A long stretch of helical surface rich in leucine and valine poses a problem of fit: nonpolar side chains offer plenty to bury, but little to hold a partner in one particular position. The site on the DUF6752 domain-containing protein from Nocardioides is of this kind, with polar and charged groups along its margins. The starting binder was a 74-residue minibinder of three helices.

The target, which may be one domain of the protein: MIEDDEAPGRVRTVADKLSAVSPLALKRRIAVLEEEVQECRQTSLRVAELTDLVTELLVPLVRGDNAEALEILDRYHQSL

The starting binder: SSEKEQKEVFKLMKEEYEKYQNGKISLEELMFNMFDVVIEFVKETPGDEKISEEKEEYIYEKSEEAYKIVKANQ

Structure prediction before any mutation:
Amino acid sequence: MIEDDEAPGRVRTVADKLSAVSPLALKRRIAVLEEEVQECRQTSLRVAELTDLVTELLVPLVRGDNAEALEILDRYHQSL
Amino acid sequence: SSEKEQKEVFKLMKEEYEKYQNGKISLEELMFNMFDVVIEFVKETPGDEKISEEKEEYIYEKSEEAYKIVKANQ
Repeated sequence: MIEDDEAPGRVRTVADKLSAVSPLALKRRIAVLEEEVQECRQTSLRVAELTDLVTELLVPLVRGDNAEALEILDRYHQSL
Repeated sequence: SSEKEQKEVFKLMKEEYEKYQNGKISLEELMFNMFDVVIEFVKETPGDEKISEEKEEYIYEKSEEAYKIVKANQ
């Protein structure tokens, strides 16, 4: 009778030594980095949008055209 | 969420605009305070410190350009 040998200790020892650089661990790290990059891109877009809003307001505010300034603010508000 | 954060930032900017309309702050103060709202948004957003510093530098550069325009028209 031939039995399949269970050698949990030997398999576990090899897995322990290889787990630090396993393909699964690397794939997980890549997924985390990709998520962080996407979040950074979204934050950069929001910063650019807010900065553009402030700079767009410059002309009407300098000229005292409060009606145009309010239109710009309202347009931005509706785009949220 | 990011949409809620952006609406909160807009609310703060509009509050500064209302102070200006009521004569409580000058045009220069309004522009400076609105850029400060964006700076605080960057500082409060979790993320890489170097990337956050680059965004703050961008905002400061734009604020300096804005102040030159305001000064030229006073």

All structures and shifts in binding described here came from computation, and none from experiment. Each variant was made from the best design up to that point, the current lead, and compared with it. Mutated residues always belong to the binder.

## Variant 1: Met31 and Ile51

Met31 to Phe in the second helix, together with Ile51 to Leu in the third, scored above the starting design. Met31 had rested against target Leu58, whereas the phenyl ring reached Val54, Leu57 and Leu61 as well. Leu51 only grazed target Cys40, where the isoleucine had packed. Elsewhere, binder Phe10 picked up target Leu53, and binder Phe41 met target Thr43. Wider coverage of the nonpolar surface by the ring is a plausible cause, though neither mutation was tested alone. Both were carried forward.

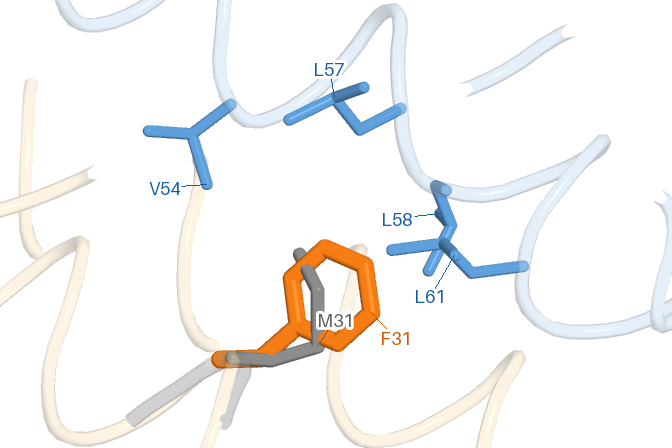
Met31 to Phe beside target Val54, Leu57, Leu58 and Leu61, with the old side chain gray, the new one orange and target residues blue. The close-ups each come from a single predicted structure, whose polar contacts are dashed; a bond that most other predictions lack is treated as absent in the text.

## Variant 2: Gln6

Gln6 to Glu, in the first helix, was predicted to bind far worse than the current lead. The glutamine had hydrogen-bonded to target Glu49 and Tyr76 while lying against Arg46, Leu50 and Leu80. The variant could not be placed reliably on the target. Glutamate has almost the same shape but cannot donate a hydrogen bond, and its negative charge probably sat poorly beside Glu49.

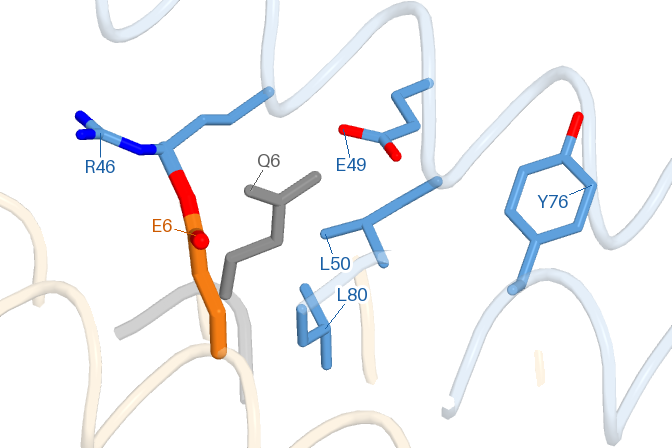
Gln6 to Glu, with target Arg46, Glu49, Leu50, Tyr76 and Leu80.

## Variant 3: Tyr17 and Gln21

Pairing Tyr17 to Phe with Gln21 to Ser, both in the first helix, gave a design inferior by the score. Phe17 kept the tyrosine's contacts with target Ala69, Leu70 and Leu73 and added Asn66, but the short serine lost the hydrogen bond from Gln21 to Asn66. Binder Lys14 gained a salt bridge to target Asp74, while binder Gln6 lost its hydrogen bonds and binder Lys7 left target Leu80. These losses may have outweighed the gains.

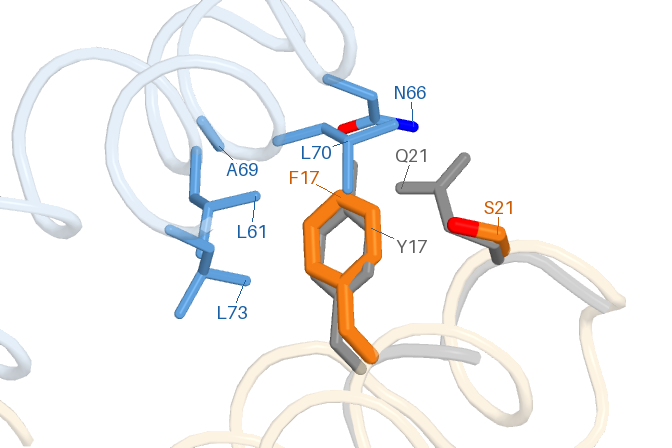
Tyr17 to Phe and Gln21 to Ser, near target Leu61, Asn66, Ala69, Leu70 and Leu73.

## Variant 4: Val9

With Val9 to Trp in the first helix, the design scored far below the current lead. The valine had nestled against target Leu50, and no dependable bound arrangement emerged for its replacement. Both side chains are largely hydrophobic, so the likely trouble was size: an indole needs much more room between helices than a valine does.

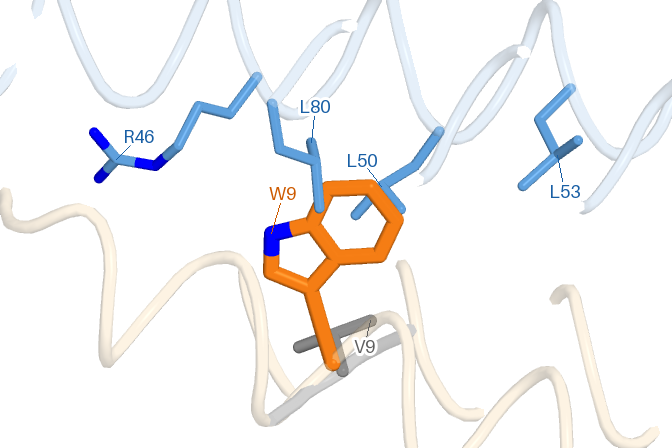
Val9 to Trp, with target Arg46, Leu50, Leu53 and Leu80.

## Variant 5: Tyr17 and Tyr58

Tyr17 to Phe and Tyr58 to Phe, which removed hydroxyls from the first and third helices, were together predicted to bind worse. Both rings kept their target partners, with Phe58 still on Thr51 and Phe17 adding Leu61. The salt bridge from binder Lys14 to target Asp74 appeared again. However, binder Gln6 lost its hydrogen bond to target Glu49, and binder Phe10 lost target Leu53 and Tyr76. This suggests that the first helix shifted, though the effect cannot be assigned to either mutation.

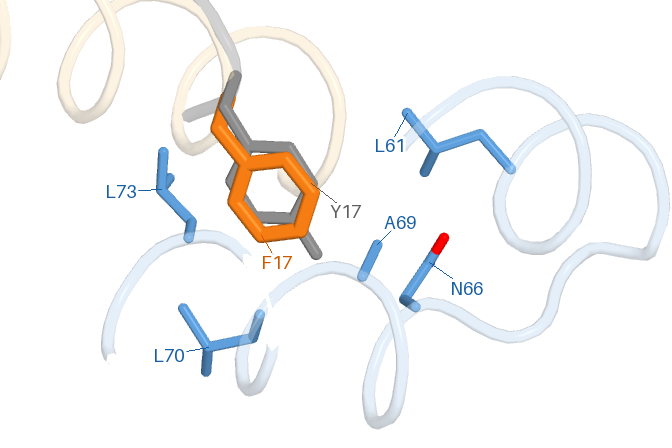
Tyr17 to Phe, with target Leu61, Asn66, Ala69, Leu70 and Leu73.

## Variant 6: Glu3 and Ala66

Glu3 to Ile in the first helix, combined with Ala66 to Glu in the third, was far inferior by the score. Glu3 had only brushed target Arg46, while Ala66 had sat against target Leu58. The variant yielded no trustworthy complex. Pressing a larger, charged group against leucine is the likelier cost, since a carboxylate gives up water reluctantly, but losing a negative charge near Arg46 may also have mattered.

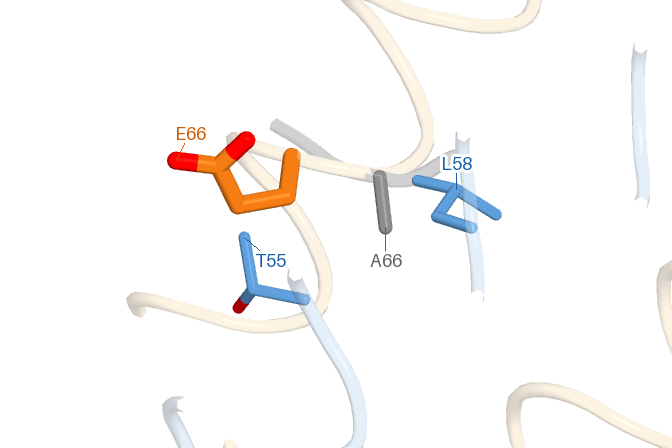
Ala66 to Glu, beside target Thr55 and Leu58.

## Variant 7: Ile69

Ile69 to Thr, late in the third helix, scored far below the current lead. The isoleucine had leaned on target Leu58, and with threonine the binder's position became uncertain. Threonine keeps the branched shape but is shorter and carries a hydroxyl, so it presumably covered the leucine less well and brought a polar group into nonpolar surroundings.

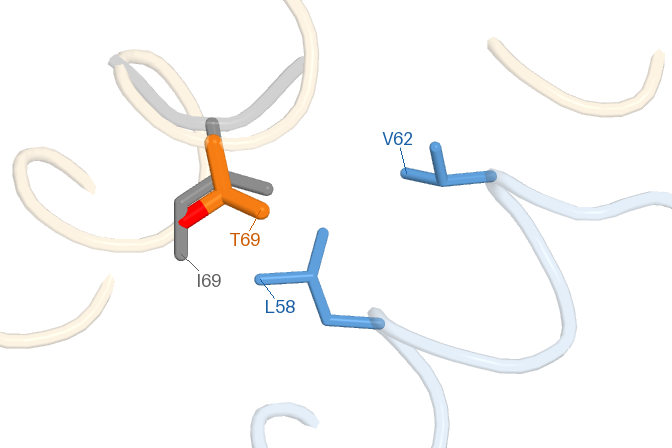
Ile69 to Thr, beside target Leu58 and Val62.

## Variant 8: Met13

The variant carrying Met13 to Ile, midway along the first helix, was predicted to bind far better. Methionine had touched target Leu50 and Val54. Isoleucine met Leu53 instead, and neighboring binder Lys14 came to lie against target Leu73. A compact, branched side chain has less flexibility to lose on binding and may have let the helix settle more snugly, although the contacts alone hardly explain so large a gain. This design became the current lead.

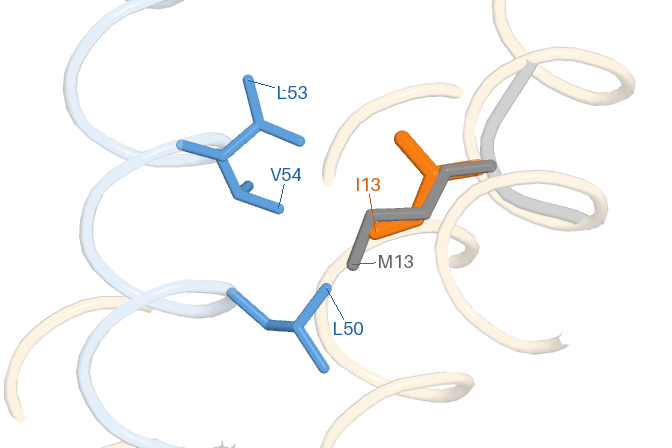
Met13 to Ile, with target Leu50, Leu53 and Val54.

## Variant 9: Lys7 and Ile69

Lys7 to Ala in the first helix, made alongside Ile69 to Thr, scored far below the new lead. Lys7 had lain against target Leu80 and Ile69 against target Leu58, but the variant's contacts could not be established. The threonine had already been very costly alone, so it could account for this result, which says little about the lysine.

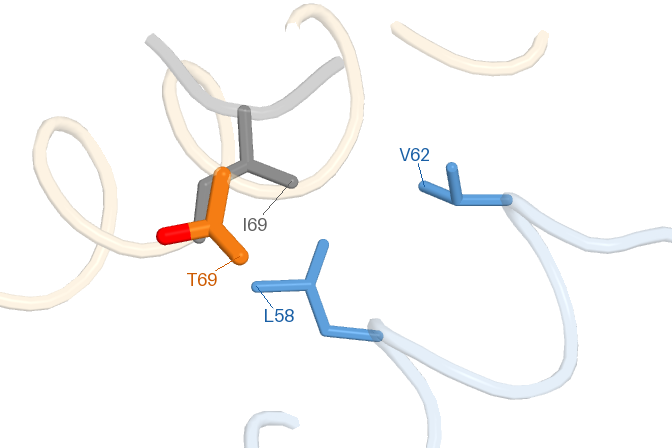
Ile69 to Thr near target Leu58 and Val62, with the variant laid onto the earlier design's pose.

## Variant 10: Val38

In the second helix, Val38 to Phe proved far inferior by the score. The valine had packed against target Leu50, and the variant found no well-defined seat on the target. As at binder position 9, a small residue facing Leu50 had given way to an aromatic one, and crowding is again the probable explanation.

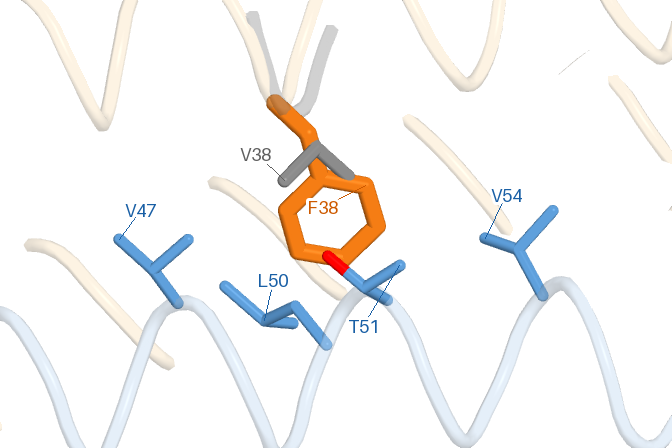
Val38 to Phe, superimposed on the earlier design's pose, with target Val47, Leu50, Thr51 and Val54.

## Variant 11: Phe10

Changing Phe10 to His, in the first helix, left the design predicted to bind far worse. The phenyl ring had been surrounded by target Leu53, Leu73, Tyr76, His77 and Leu80, bridging parts of the target that are distant in sequence. No reliable complex was obtained with histidine. Its smaller, more polar ring needs hydrogen-bond partners when buried, and this mostly nonpolar hollow probably could not satisfy it.

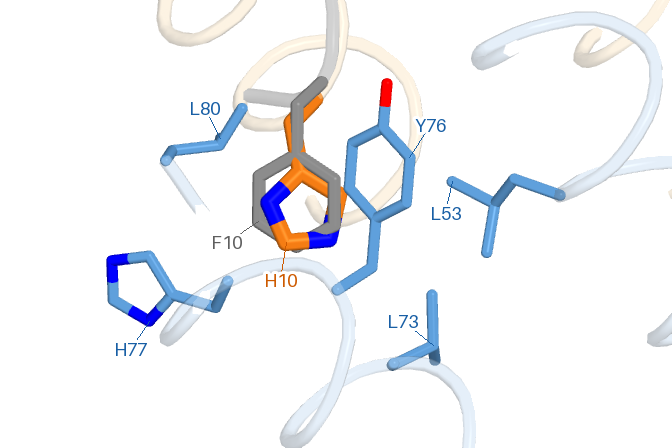
Phe10 to His, overlaid on the earlier design's pose, among target Leu53, Leu73, Tyr76, His77 and Leu80.

## Variant 12: Leu27

Leu27 to Tyr, near the start of the second helix, scored far below the current lead. Leucine had fitted against target Leu61 and Val62, while the tyrosine variant's binding mode remained unresolved. A long, flat ring tipped with a hydroxyl may have matched these branched side chains poorly, or disturbed the binder's own packing.

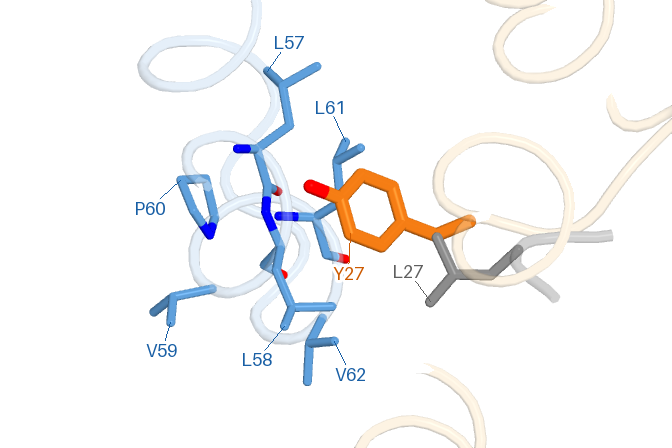
Leu27 to Tyr, placed on the earlier design's pose, beside target residues Leu57 through Val62.

## Variant 13: Tyr60

Tyr60 to Glu, in the third helix, was superior by the score. Neither residue made a lasting contact with the target, so the contacts do not explain the gain. Glutamate generally suits an exposed helical surface and can pair with nearby lysines, which makes an effect within the binder conceivable. The mutation was kept in the current lead.

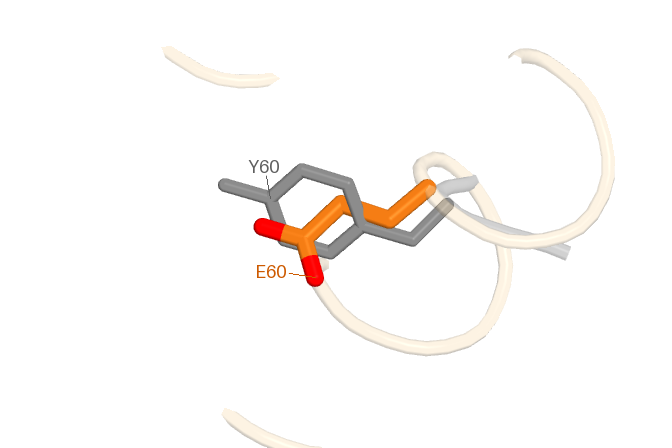
Tyr60 to Glu, with no target residue close enough to be drawn.

## Variant 14: Gln6 and Asp48

Gln6 to Glu, this time with Asp48 to Gly in the loop before the third helix, was predicted to bind worse. Glu6 retained the glutamine's packing and its hydrogen bond to target Tyr76, and formed a salt bridge with target Arg46 in place of a hydrogen bond. But the bond to target Glu49 gave way to a close approach of like charges. Position 48 had no stable target contact in either form. Repulsion from Glu49 would fit both variants containing Glu6, although the glycine's share is unknown.

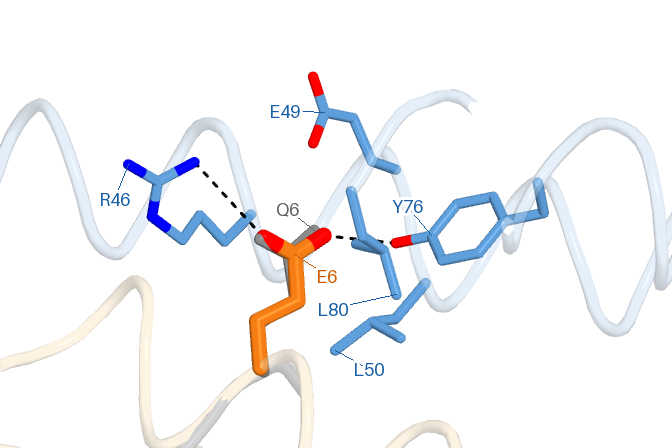
Gln6 to Glu, among target Arg46, Glu49, Leu50, Tyr76 and Leu80.

## Variant 15: Ile69

The design with Ile69 to Gly was far inferior by the score. The side chain that had met target Leu58 was now absent, and the binder could not be positioned with confidence. Glycine also tends to loosen helices, but the earlier threonine result points to lost nonpolar bulk as a shared cause.

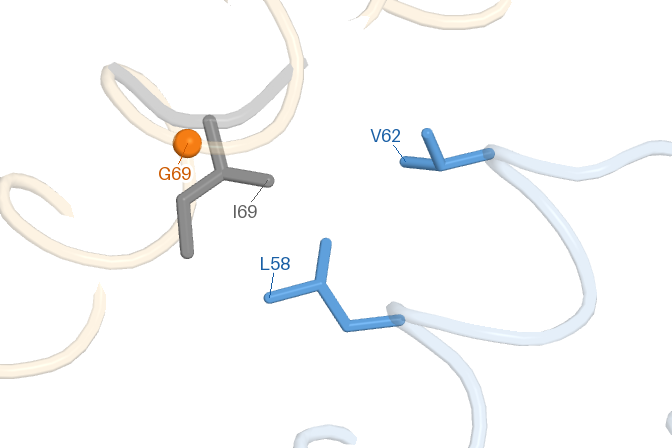
Ile69 to Gly, set onto the earlier design's pose, near target Leu58 and Val62.

## Variant 16: Ser2 and Tyr17

Ser2 to Leu and Tyr17 to Phe, both in the first helix, together scored about level with the current lead. Serine had touched target Thr43 and hydrogen-bonded to Arg46. Leucine gave up that bond and packed against both residues and Gln42. Phe17 kept all the tyrosine's partners, while binder Ile13 lost target Leu53 and binder Tyr58 lost target Thr51. Gains and losses may have cancelled, and neither mutation was carried forward.

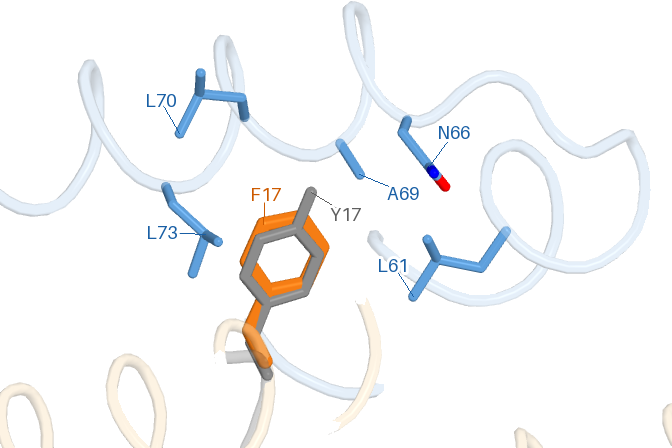
Tyr17 to Phe, beside target Leu61, Asn66, Ala69, Leu70 and Leu73.

## What the predictions favor

The best design was variant 13, which combined Met13 to Ile, Met31 to Phe, Ile51 to Leu and Tyr60 to Glu. It was predicted to bind far better than the starting design, with a confidently modelled interface.

Its sequence: SSEKEQKEVFKLIKEEYEKYQNGKISLEELFFNMFDVVIEFVKETPGDEKLSEEKEEYIEEKSEEAYKIVKANQ

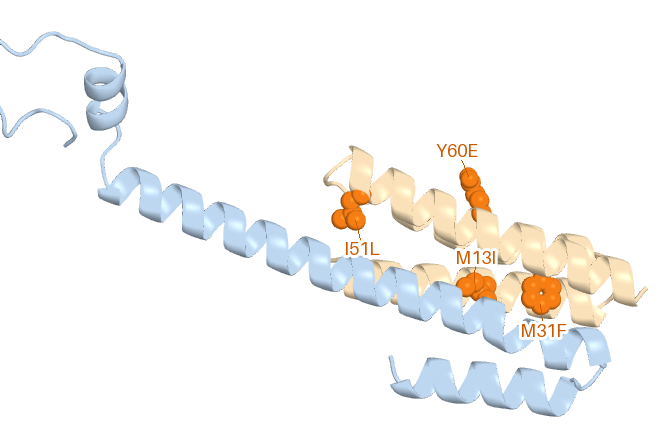
The whole final complex, with the target pale blue, the binder pale orange and the side chains that differ from the start as orange spheres.

The predictions favor a binder whose nonpolar side chains are sized to each part of this target. Phenylalanine suits binder position 10, between target Leu53 and the stretch from Leu73 to Leu80, and appears to suit position 31, across target Val54 to Leu61. Compact aliphatic residues are favored elsewhere: isoleucine at 13 against target Leu53, valines at 9 and 38 against Leu50, leucine at 27 against Leu61 and Val62, and isoleucine at 69, probably with alanine at 66, against Leu58.

At the polar margin, the predictions prefer a neutral glutamine at binder position 6, able to hydrogen-bond with target Arg46, Glu49 and Tyr76. Binder Tyr17 and Gln21 are reasonable to retain, since no variant replacing them improved, and glutamate is preferred to tyrosine at position 60, off the interface. The changes to avoid in the binder are aromatic bulk at 9, 27 and 38, a polar ring at 10, threonine or glycine at 69, and negative charge facing target Glu49 or, less certainly, Leu58.